Tuning an antibody against a HicB antitoxin

The target is a HicB family antitoxin from Alphaproteobacteria, part of a type II toxin-antitoxin system. The site spans strands rich in aromatic residues, a largely acidic helix and an arginine-rich tail.

Target sequence: MKRYRGFVPDIWWEEDDAAFHGRVSNVSDMIHFSAGSMTELQNAFEDSVDDYLEFCAEKGIEPKKPYSGRLALRLDPEVHAMADEAAKRTGRSLNQWIMDTVSEAASAENDRRRIRIRNR

Starting antibody Fv: VH: QVQLVQSGAEMKKPGSSVKVSCKASGGKKNNSRVDWVRQAPGQGLEWMGGIIPHLGKTKYAEKFQGRLTITADRATNTAYMELSSLRFEDTAIYYCARTEYHPMDPAGMHYWGQGTLVTVSS VL: DIVMTQSPLSLPVTPGEPASISCRSNQSLYDEHFGYLLNWYLQRPGQSPQVLIYFASKRYPGVPDRFSGSGSGTDFTLKISRVEAEDVGVYYCMQSLNRRYTFGPGTKVDIK

The two are predicted to dock like this:
């Protein structure tokens, strides 16, 4: 699916509804949408984003900015060198290596949080 | 601002049916859900069922399966419930509640109608 | 079937004092896509219910910050930091897992 106004959709199939569902993945506020087809799902997504922004305007709430995926990092020089060397050893750019490493670490942390919550 | 206006109070006899309407104004049309909740005199809230109008999908509490029908007319932004085979125990205030799919959803019923008293008596 | 309970069922309060209401379910209310699907509602005398808290801990816009929600798994709490006269009414928790909703029995909050 295409991004819309900087918002990124994350979608799944919901068996109980026999329909596609989705949420915006790059903001902290919950923006949910659903549709019976993938074509309609794009429209539902765009509508949900527009509705969210209108709701915020009506309530005088500052809408959450979507994460751009861009940030400035300040690394200790030795960490920077080790990351660059690791990237080179695996045939990746520094940016690609960092993205893969952070993605894996974040996923592992989310799994630990879910296990802890489920067990308690 | 979303406002929900329900049809007026009803006096019904046991064994009959009642149809209650819930018209939304000021809300957005897609990505919404309407639920029906009743409250018998002096009692708590009881979820009856709901509909996702743009999917045409309904769910009913087991207690009402078979005698409750929920429908929606997207053109008029109106939802309906029809409860058949009425009993004295069905005397209650019937509320519609609307969920819009944005930061306050899907967890809850954010907008509520004024309620419709249905009295079942001989 | 998800069963919701509330404690206490009746809560006499003095204005200016804190209040706390417990809600418990017989199974986890965690959804992998949405988080904890638990809401809190207030029904003031003679009025329709109104939403206070959604997703266990988020205040609906316009709800005073003296209301806060917390909890996880099966145990959830609504707190009022300083009760005001307008806070009287019946408080309900509600679960919305799998788009099937269950209200707790309600907690009646009255001024002493």
């Amino acid at each position: 699916m295409k991004r819309y106004r900087g918002f990124v959709p994350d979608i799944w199939w919901e068996e109980d509804d026999a329909a596609f569902h989705g949420r915006v993945s790059n903001v902290s506020d919950m923006i949910h949408f659903s549709a019976g087809s993938m074509t309609e799902l794009q429209n539902a997504f765009e509508d949900s984003v527009d509705d969210y922004l209108e709701f915020c305007a009506e309530k005088g709430i500052e809408p959450k900015k979507p994460y751009s995926g861009r940030l400035a990092l300040r690394l200790d020089p030795e960490v920077h060198a080790m990351a660059d060397e690791a990237a080179k050893r695996t045939g990746r750019s520094l940016n690609q290596w960092i993205m893969d490493t952070v993605s894996e670490a974040a996923s592992a942390e989310n799994d630990r949080r879910r296990i802890r919550i489920r067990n308690r | 601002q979303v406002q929900l206006v329900q049809s007026g109070a009803e006096m019904k006899k046991p064994g009959s049916s009642v149809k209650v309407s819930c018209k939304a104004s000021g809300g957005k049309k897609n990505n919404s859900r309407v639920d029906w909740v009743r409250q018998a005199p002096g009692q708590g809230l009881e979820w009856m069922g709901g509909i996702i109008p743009h999917l045409g999908k309904t769910k009913y509490a087991e207690k009402f399966q078979g005698r409750l029908t929920i429908t929606a007319d997207r053109a008029t932004n109106t939802a309906y419930m029809e409860l058949s085979s009425l009993r004295f125990e069905d005397t209650a205030i019937y509320y519609c509640a609307r969920t819009e799919y944005h930061p306050m959803d899907p967890a809850g019923m954010h907008y509520w109608g004024q309620g419709t008293l249905v009295t079942v008596s001989s | 079937d998800i069963v919701m309970t509330q404690s206490p069922l009746s809560l006499p309060v003095t204005p200016g004092e804190p209040a706390s209401i417990s809600c418990r379910s017989n199974q986890s209310l965690y959804d992998e896509h949405f988080g904890y699907l638990l809401n809190w509602y207030l029904q003031r005398p003679g009025q329709s219910p109104q939403v206070l808290i959604y997703f266990a801990s988020k205040r609906y816009p316009g709800v005073p910050d003296r209301f806060s929600g917390s909890g996880s798994g099966t145990d959830f709490t609504l707190k009022i930091s300083r009760v005001e006269a307008e806070d009287v009414g019946v408080y309900y928790c509600m679960q919305s897992l799998n788009r099937r909703y269950t209200f707790g029995p309600g907690t009646k909050v009255d001024i002493k």

Every structure and outcome here is computed, not measured. The prefixes H: and L: mark the antibody's heavy and light chains, and unprefixed residues belong to the target. Numbering runs sequentially along each chain. Each mutant is built on, and compared with, the best so far, which we call the working design.

1. H:Y111D/L:R99W replaces a tyrosine that grazes Phe55 and an arginine that forms a salt bridge with Asp17. The predicted affinity trails that of the starting design, which stays. The mutant has no reliable pose, so the cause is unclear, though both edits make the antibody more negative against a partly acidic site.

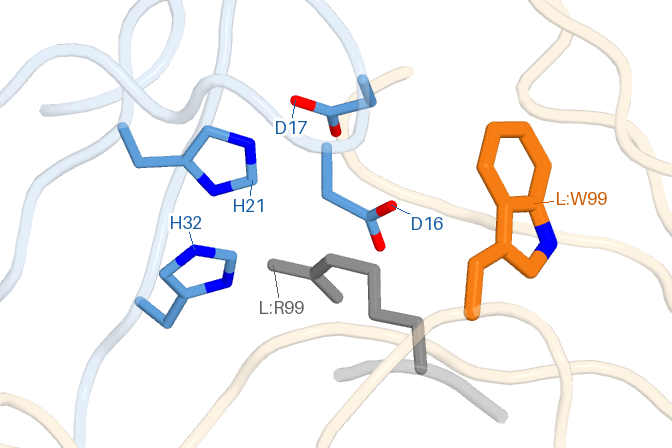
L:R99W near Asp16, Asp17, His21 and His32, with the old side chain gray, the new one orange and target residues blue. In every panel, a dashed line is a polar contact in that particular model; the discussion ignores those that don't recur across predictions.

2. H:L55R/H:Y101D changes a leucine lying against Ala19, Ser34 and Ala35, and a tyrosine resting on His32 and Phe33. If these edits are introduced, binding is expected to weaken sharply, so neither is kept. The model cannot place this mutant with confidence. Putting charges where side chains packed against the strands may be costly.

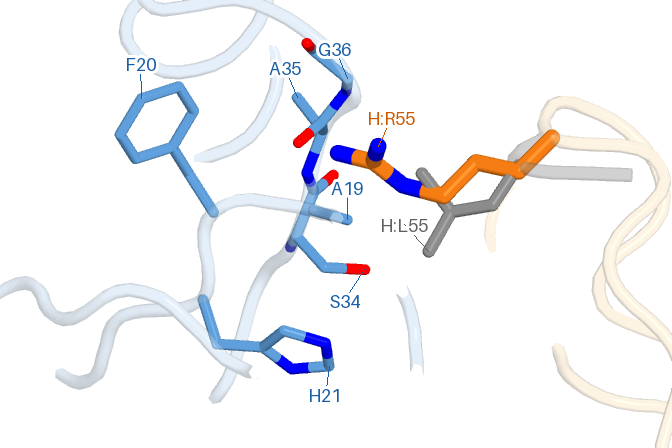
H:L55R laid onto the earlier design's pose, beside Ala19, Ser34 and Ala35.

3. H:D105G/L:H33I alters an aspartate that skims Met30 and His32, and a histidine that packs on Trp12 and hydrogen-bonds through its backbone to Arg23. This is probably a better binder, and it becomes the working design. L:Ile33 keeps those contacts and adds packing on Arg118, which now pairs with L:Asp31. H:Gly105 makes little contact, but its neighbors H:Tyr101 and H:His102 gain hydrogen bonds to Ser34 and the Met30 backbone. Glycine may let the heavy chain's CDR3 loop settle, though either edit could be responsible.

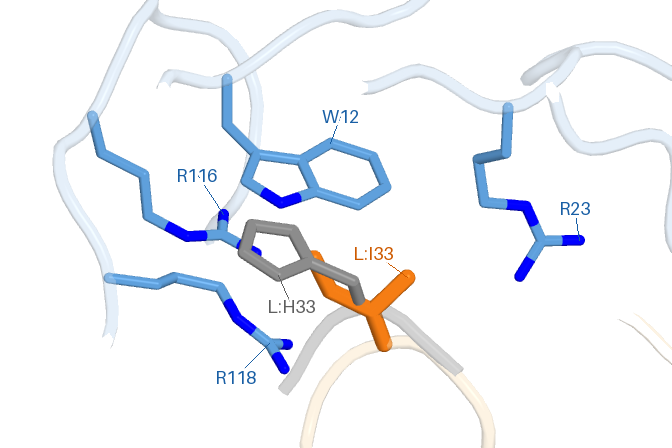
L:H33I with Trp12, Arg23, Arg116 and Arg118.

4. H:K28L/L:R99P removes a lysine lying on Asp51 and the arginine paired with Asp17. Versus the working design, the mutant is predicted to bind equally well, and it is not adopted. Neither new residue makes much contact. However, H:Lys29 picks up a salt bridge with Asp51 and H:Lys59 a hydrogen bond to the Asp16 backbone, so nearby lysines may cover the losses.

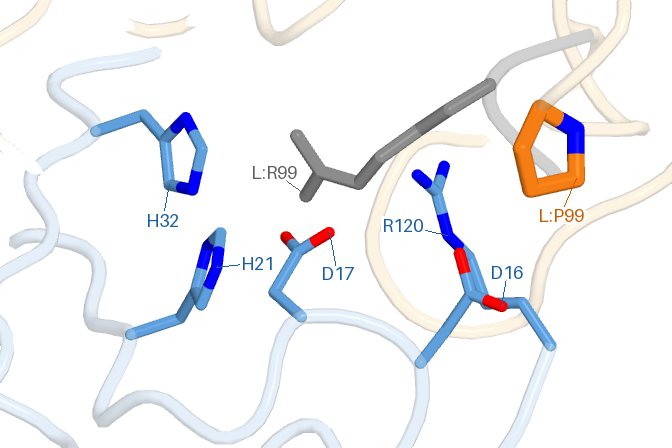
L:R99P near Asp16, Asp17 and Arg120.

5. H:H54M/H:K57L swaps a histidine that hydrogen-bonds to Ser34 and a lysine that leans on Asp17. Here, predicted binding stays about where it was, and so does the working design. H:Met54 gives up the hydrogen bonds and packs on Glu40, while H:Leu57 still meets Asp17. Packing seems an adequate substitute for polar chemistry at these positions.

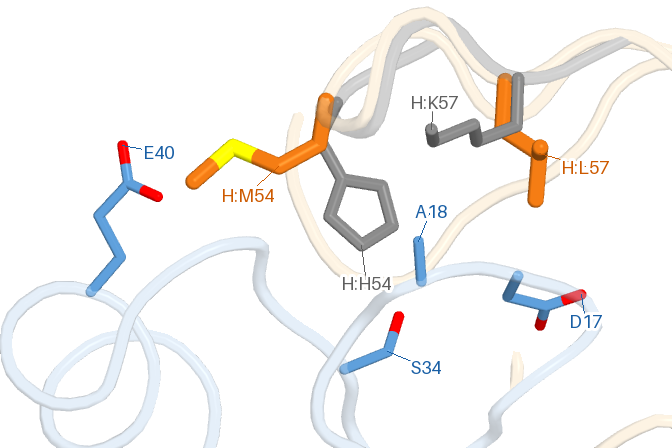
H:H54M/H:K57L with Asp17, Ala18, Ser34 and Glu40.

6. L:E32D/L:P61F changes a glutamate just within reach of Arg118 and a proline set against Phe55, Lys59 and Ile61. With these edits, computed binding comes out about equal, and we leave them behind. L:Asp32 forms a salt bridge with Arg118, but L:Phe61 misses Lys59, and H:Pro103 slips off Phe55. The gains and losses may cancel.

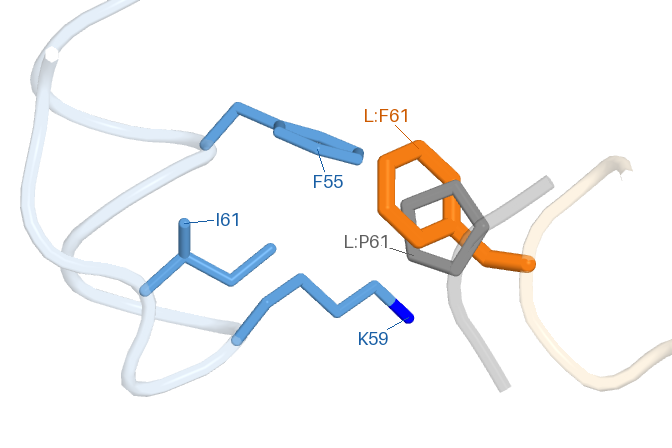
L:P61F against Phe55, Lys59 and Ile61.

7. H:K28R/L:F55T replaces the lysine on Asp51 and a light-chain phenylalanine that packs on Met30. The modelled affinity roughly equals that of the working design, which is retained. H:Arg28 adds a salt bridge to Asp51, while L:Thr55 has no lasting contact. Either both changes are minor or one offsets the other.

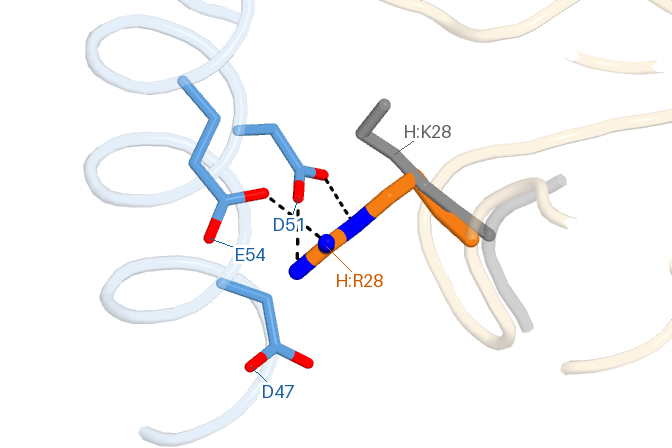
H:K28R near Asp47, Asp51 and Glu54.

8. H:Y101W/L:I33S/L:Y60D alters the tyrosine engaging His32, Phe33 and Ser34, the isoleucine on Trp12 and Arg118, and a tyrosine brushing Phe55. Binding is predicted to weaken, and the edits are dropped. H:Trp101 packs on His21 and His32 but loses Phe33 and the Ser34 hydrogen bond. L:Ser33 no longer reaches Arg118, the L:Asp31 salt bridge disappears, and L:Asp60 has no steady partner. Losses on both chains plausibly add up.

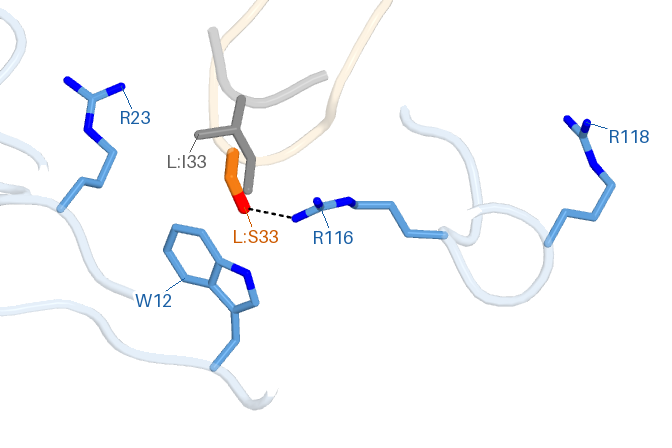
L:I33S with Trp12, Arg23, Arg116 and Arg118.

9. H:Y101W/H:G105N edits the same tyrosine along with the glycine that skims Met30 and His32. This is probably a worse binder, and it is set aside. H:Trp101 holds only His32, H:Asn105 makes no stable contact, and H:His102 loses its hold on Met30 and Tyr52. Both tryptophan mutants lose Phe33 and Ser34, suggesting that the large ring fits poorly, although it is never tested alone.

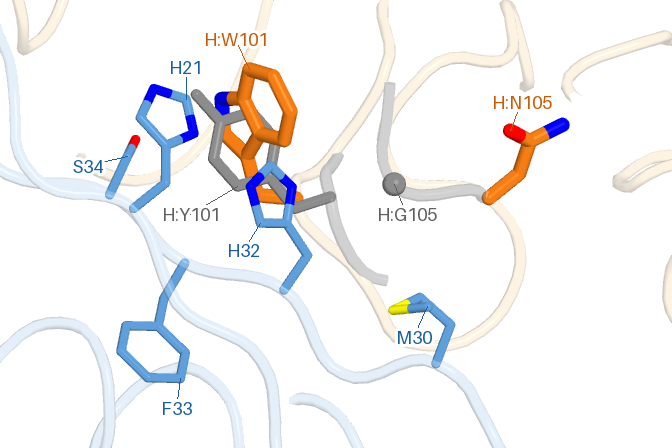
H:Y101W/H:G105N with His21, Met30, His32, Phe33 and Ser34.

10. H:N31R/H:P103F replaces an asparagine that packs on Phe33 and hydrogen-bonds to the Ser34 and Ala44 backbones, plus a proline touching Phe55. Versus the working design, this mutant is predicted to bind better, and it takes over. H:Arg31 lies on Ala44 and forms a salt bridge with Asp47. H:Phe103 spreads across Ile31, Ser48, Asp51, Tyr52 and Phe55, and its backbone hydrogen-bonds to that of His32. H:Tyr101 moves from the strand to the helix. An aromatic ring between strand and helix, together with a matched charge, likely outweighs the lost contacts.

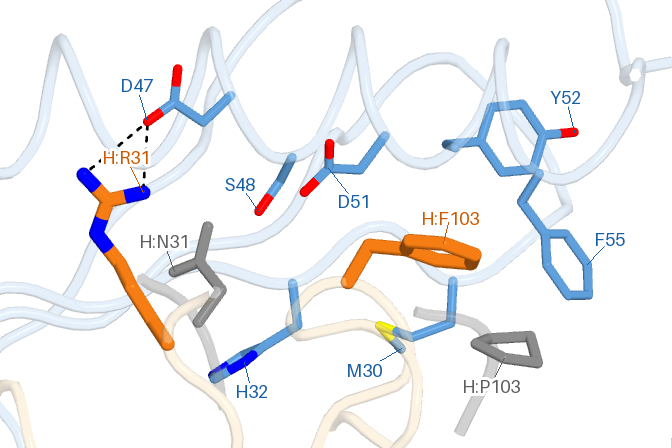
H:N31R/H:P103F with His32, Asp47, Ser48, Asp51, Tyr52 and Phe55.

11. H:K28R/H:Y101E/H:H102F changes a lysine now paired with Glu54, the tyrosine now contacting Asp51, Phe55 and Glu58, and a histidine grazing His32 and Ser48. Predicted binding gets better, and all three edits carry forward. H:Phe102 takes over most of the role of H:Phe103, packing on Ser48, Asp51, Tyr52 and Phe55 and bonding backbone to backbone with His32. H:Glu101 returns to the strand, packing along it and hydrogen-bonding to His32 and Ser34. H:Arg28 lies across Asp51 and Phe55 and pairs with Glu58. The likely benefit is that the loop now grips helix and strand at once, though no edit can be credited separately.

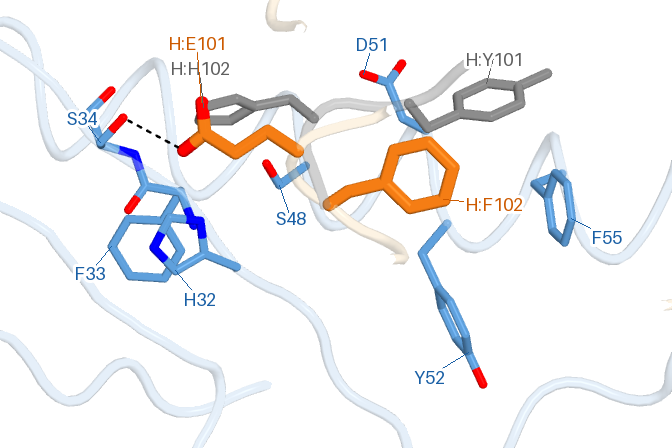
H:H102F/H:Y101E with His32, Phe33, Ser34, Ser48, Asp51, Tyr52 and Phe55.

12. H:N30Y/H:F102L replaces an asparagine at the fringe of Asp47 and Asp51, and the phenylalanine just placed against the helix. With these edits, modelled binding comes out weaker, so the working design stands. H:Tyr30 finds no steady partner. H:Leu102 packs on Ile31, Asp51 and Tyr52 but loses Ser48, Phe55 and the His32 backbone bond, and H:Glu101 loosens too. Despite new contacts from H:Phe103, leucine seems to fill this space less well than a ring.

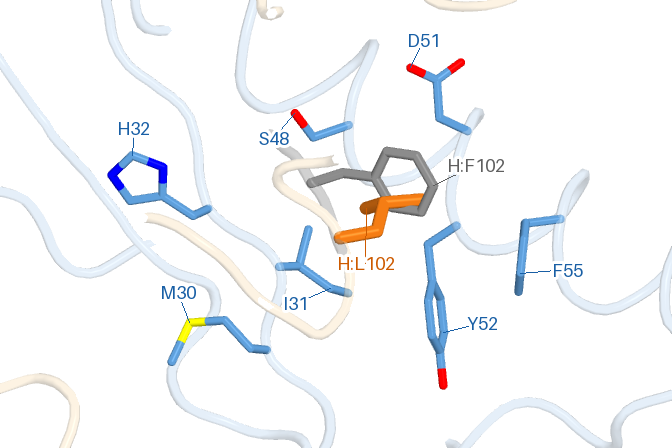
H:F102L with Ile31, His32, Ser48, Asp51, Tyr52 and Phe55.

13. H:R28T/L:E32S removes the arginine spanning Asp51, Phe55 and Glu58, and a glutamate loosely near Arg112, Arg113 and Ile115. The predicted affinity about equals that of the working design, which stays. H:Thr28 only brushes Asp51, and L:Ser32 only brushes Arg118. As in mutants 4 and 7, the side chain at heavy position 28 seems to matter little, even when it forms a salt bridge.

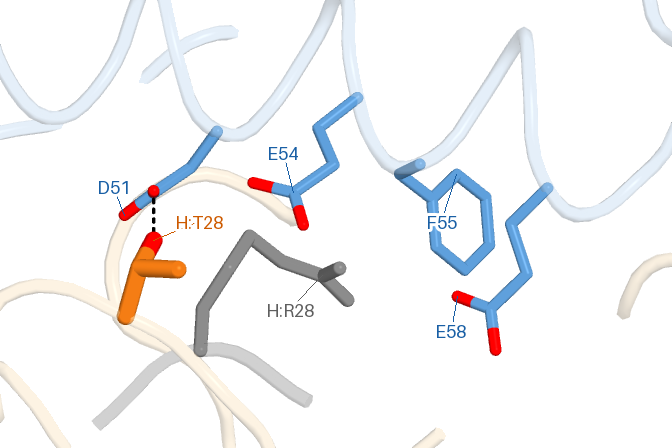
H:R28T near Asp51, Glu54, Phe55 and Glu58.

14. H:L55V/L:I33E alters the leucine on Ala19, Ser34 and Ala35, and the isoleucine on Trp12 and Arg118. If these edits go in, binding is expected to weaken greatly, and both are discarded. L:Glu33 keeps the old contacts and adds salt bridges with Arg23, Arg113 and Arg116, while H:Val55 reaches only Ala35. The lost packing is a plausible cause, and exposed salt bridges may repay little of the cost of pulling charges from water.

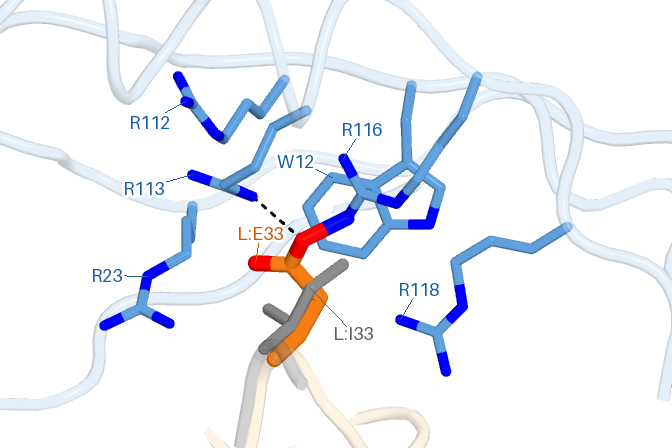
L:I33E with Trp12, Arg23, Arg113, Arg116 and Arg118.

15. H:L55I/L:I33L/L:R99Q edits the same leucine and isoleucine, plus the arginine paired with Asp17. This is probably a much worse binder, and it is not kept. H:Ile55 loses Ser34, L:Leu33 retains only Trp12, and L:Gln99 trades the salt bridge for a hydrogen bond. H:Glu101 also loses its bond to His32. Since mutant 4 tolerates losing L:Arg99, suspicion falls on the leucine and isoleucine swaps, which preserve size but shift the branch point.

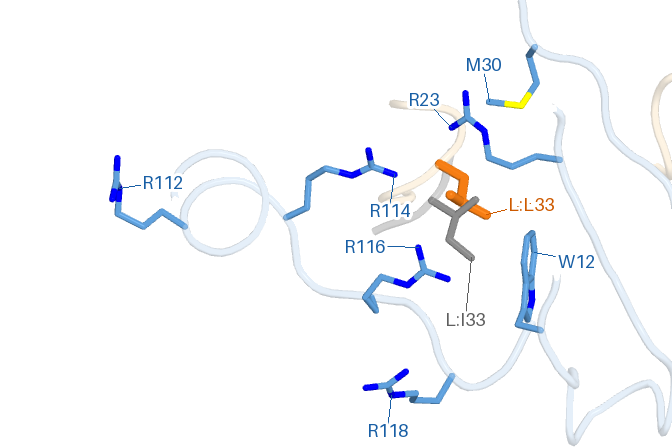
L:I33L near Trp12, Arg23, Met30 and Arg118.

16. H:L55T/H:E101Y changes that leucine on the strands and the glutamate bonded to His32 and Ser34. Versus the working design, the mutant is predicted to bind far worse, so we move on without it. H:Thr55 barely reaches Ala19, Ala35 and Gly36, and H:Tyr101 only skims His32 and Ser34. Both holds around Ser34 fade together, which likely explains the drop.

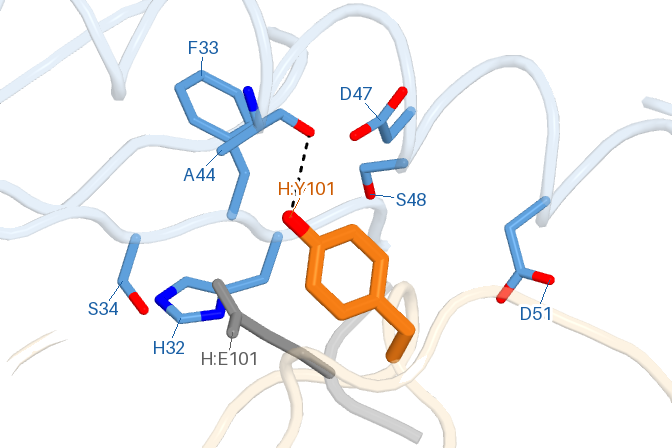
H:E101Y near His32, Phe33, Ser34 and Asp51.

17. H:K57N/L:D31Y replaces the lysine leaning on Asp17 and the aspartate paired with Arg118. Predicted binding gets much worse, and the working design is unchanged. H:Asn57 still packs on Asp17 and adds a hydrogen bond to its backbone, but L:Tyr31 abandons Arg118 and barely meets Glu14. H:Leu55 and H:Glu101 also lose packing on Ser34. Mutant 5 tolerates leucine at heavy position 57, so the lost salt bridge is the likelier culprit, though asparagine could disturb its neighbors.

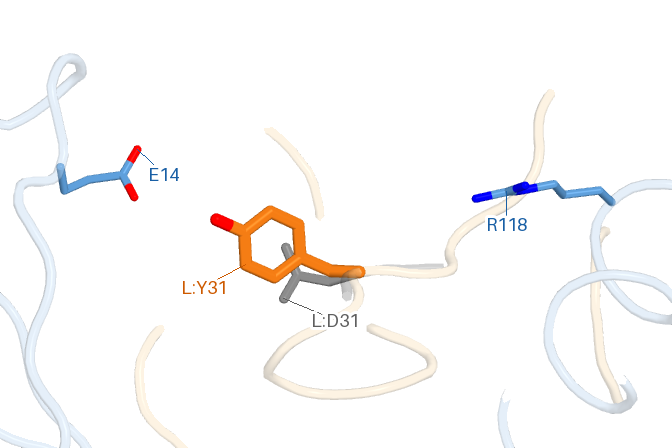
L:D31Y near Glu14 and Arg118.

The best design overall is mutant 11, which carries H:K28R/H:N31R/H:Y101E/H:H102F/H:P103F/H:D105G/L:H33I. It is predicted to bind far better than the start, with moderate confidence in the modelled interface.

Final sequence: VH: QVQLVQSGAEMKKPGSSVKVSCKASGGRKNRSRVDWVRQAPGQGLEWMGGIIPHLGKTKYAEKFQGRLTITADRATNTAYMELSSLRFEDTAIYYCARTEEFFMGPAGMHYWGQGTLVTVSS VL: DIVMTQSPLSLPVTPGEPASISCRSNQSLYDEIFGYLLNWYLQRPGQSPQVLIYFASKRYPGVPDRFSGSGSGTDFTLKISRVEAEDVGVYYCMQSLNRRYTFGPGTKVDIK

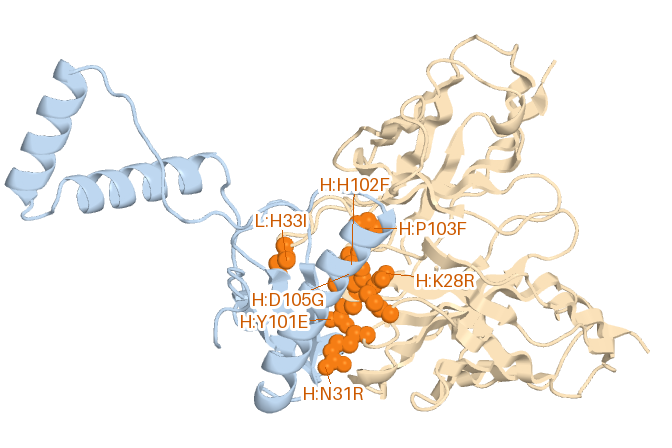
The final complex, with the target pale blue, the binder pale orange and side chains that differ from the start as orange spheres.

So what does this target want? The predictions favor a heavy-chain CDR3 that engages helix and strand together: an aromatic H:Phe102 against Ser48, Asp51, Tyr52 and Phe55, with H:Phe103 alongside, H:Glu101 hydrogen-bonding to His32 and Ser34, and a small H:Gly105. They favor H:Leu55 over Ala19, Ser34 and Ala35, and a positive H:Arg31 facing Asp47. On the light chain, they favor a branched, hydrophobic L:Ile33 against Trp12 and Arg118, with an acidic L:Asp31 pairing with that arginine.

Heavy positions 28 and 54 and light position 32 look forgiving. The models argue against tryptophan at heavy position 101, leucine at heavy position 102, and giving up close packing for extra salt bridges. Above all, they discourage replacing H:Leu55, since every mutant that does so is predicted to bind far worse, even with isoleucine. Because edits always come in groups, each of these single-position preferences remains an inference.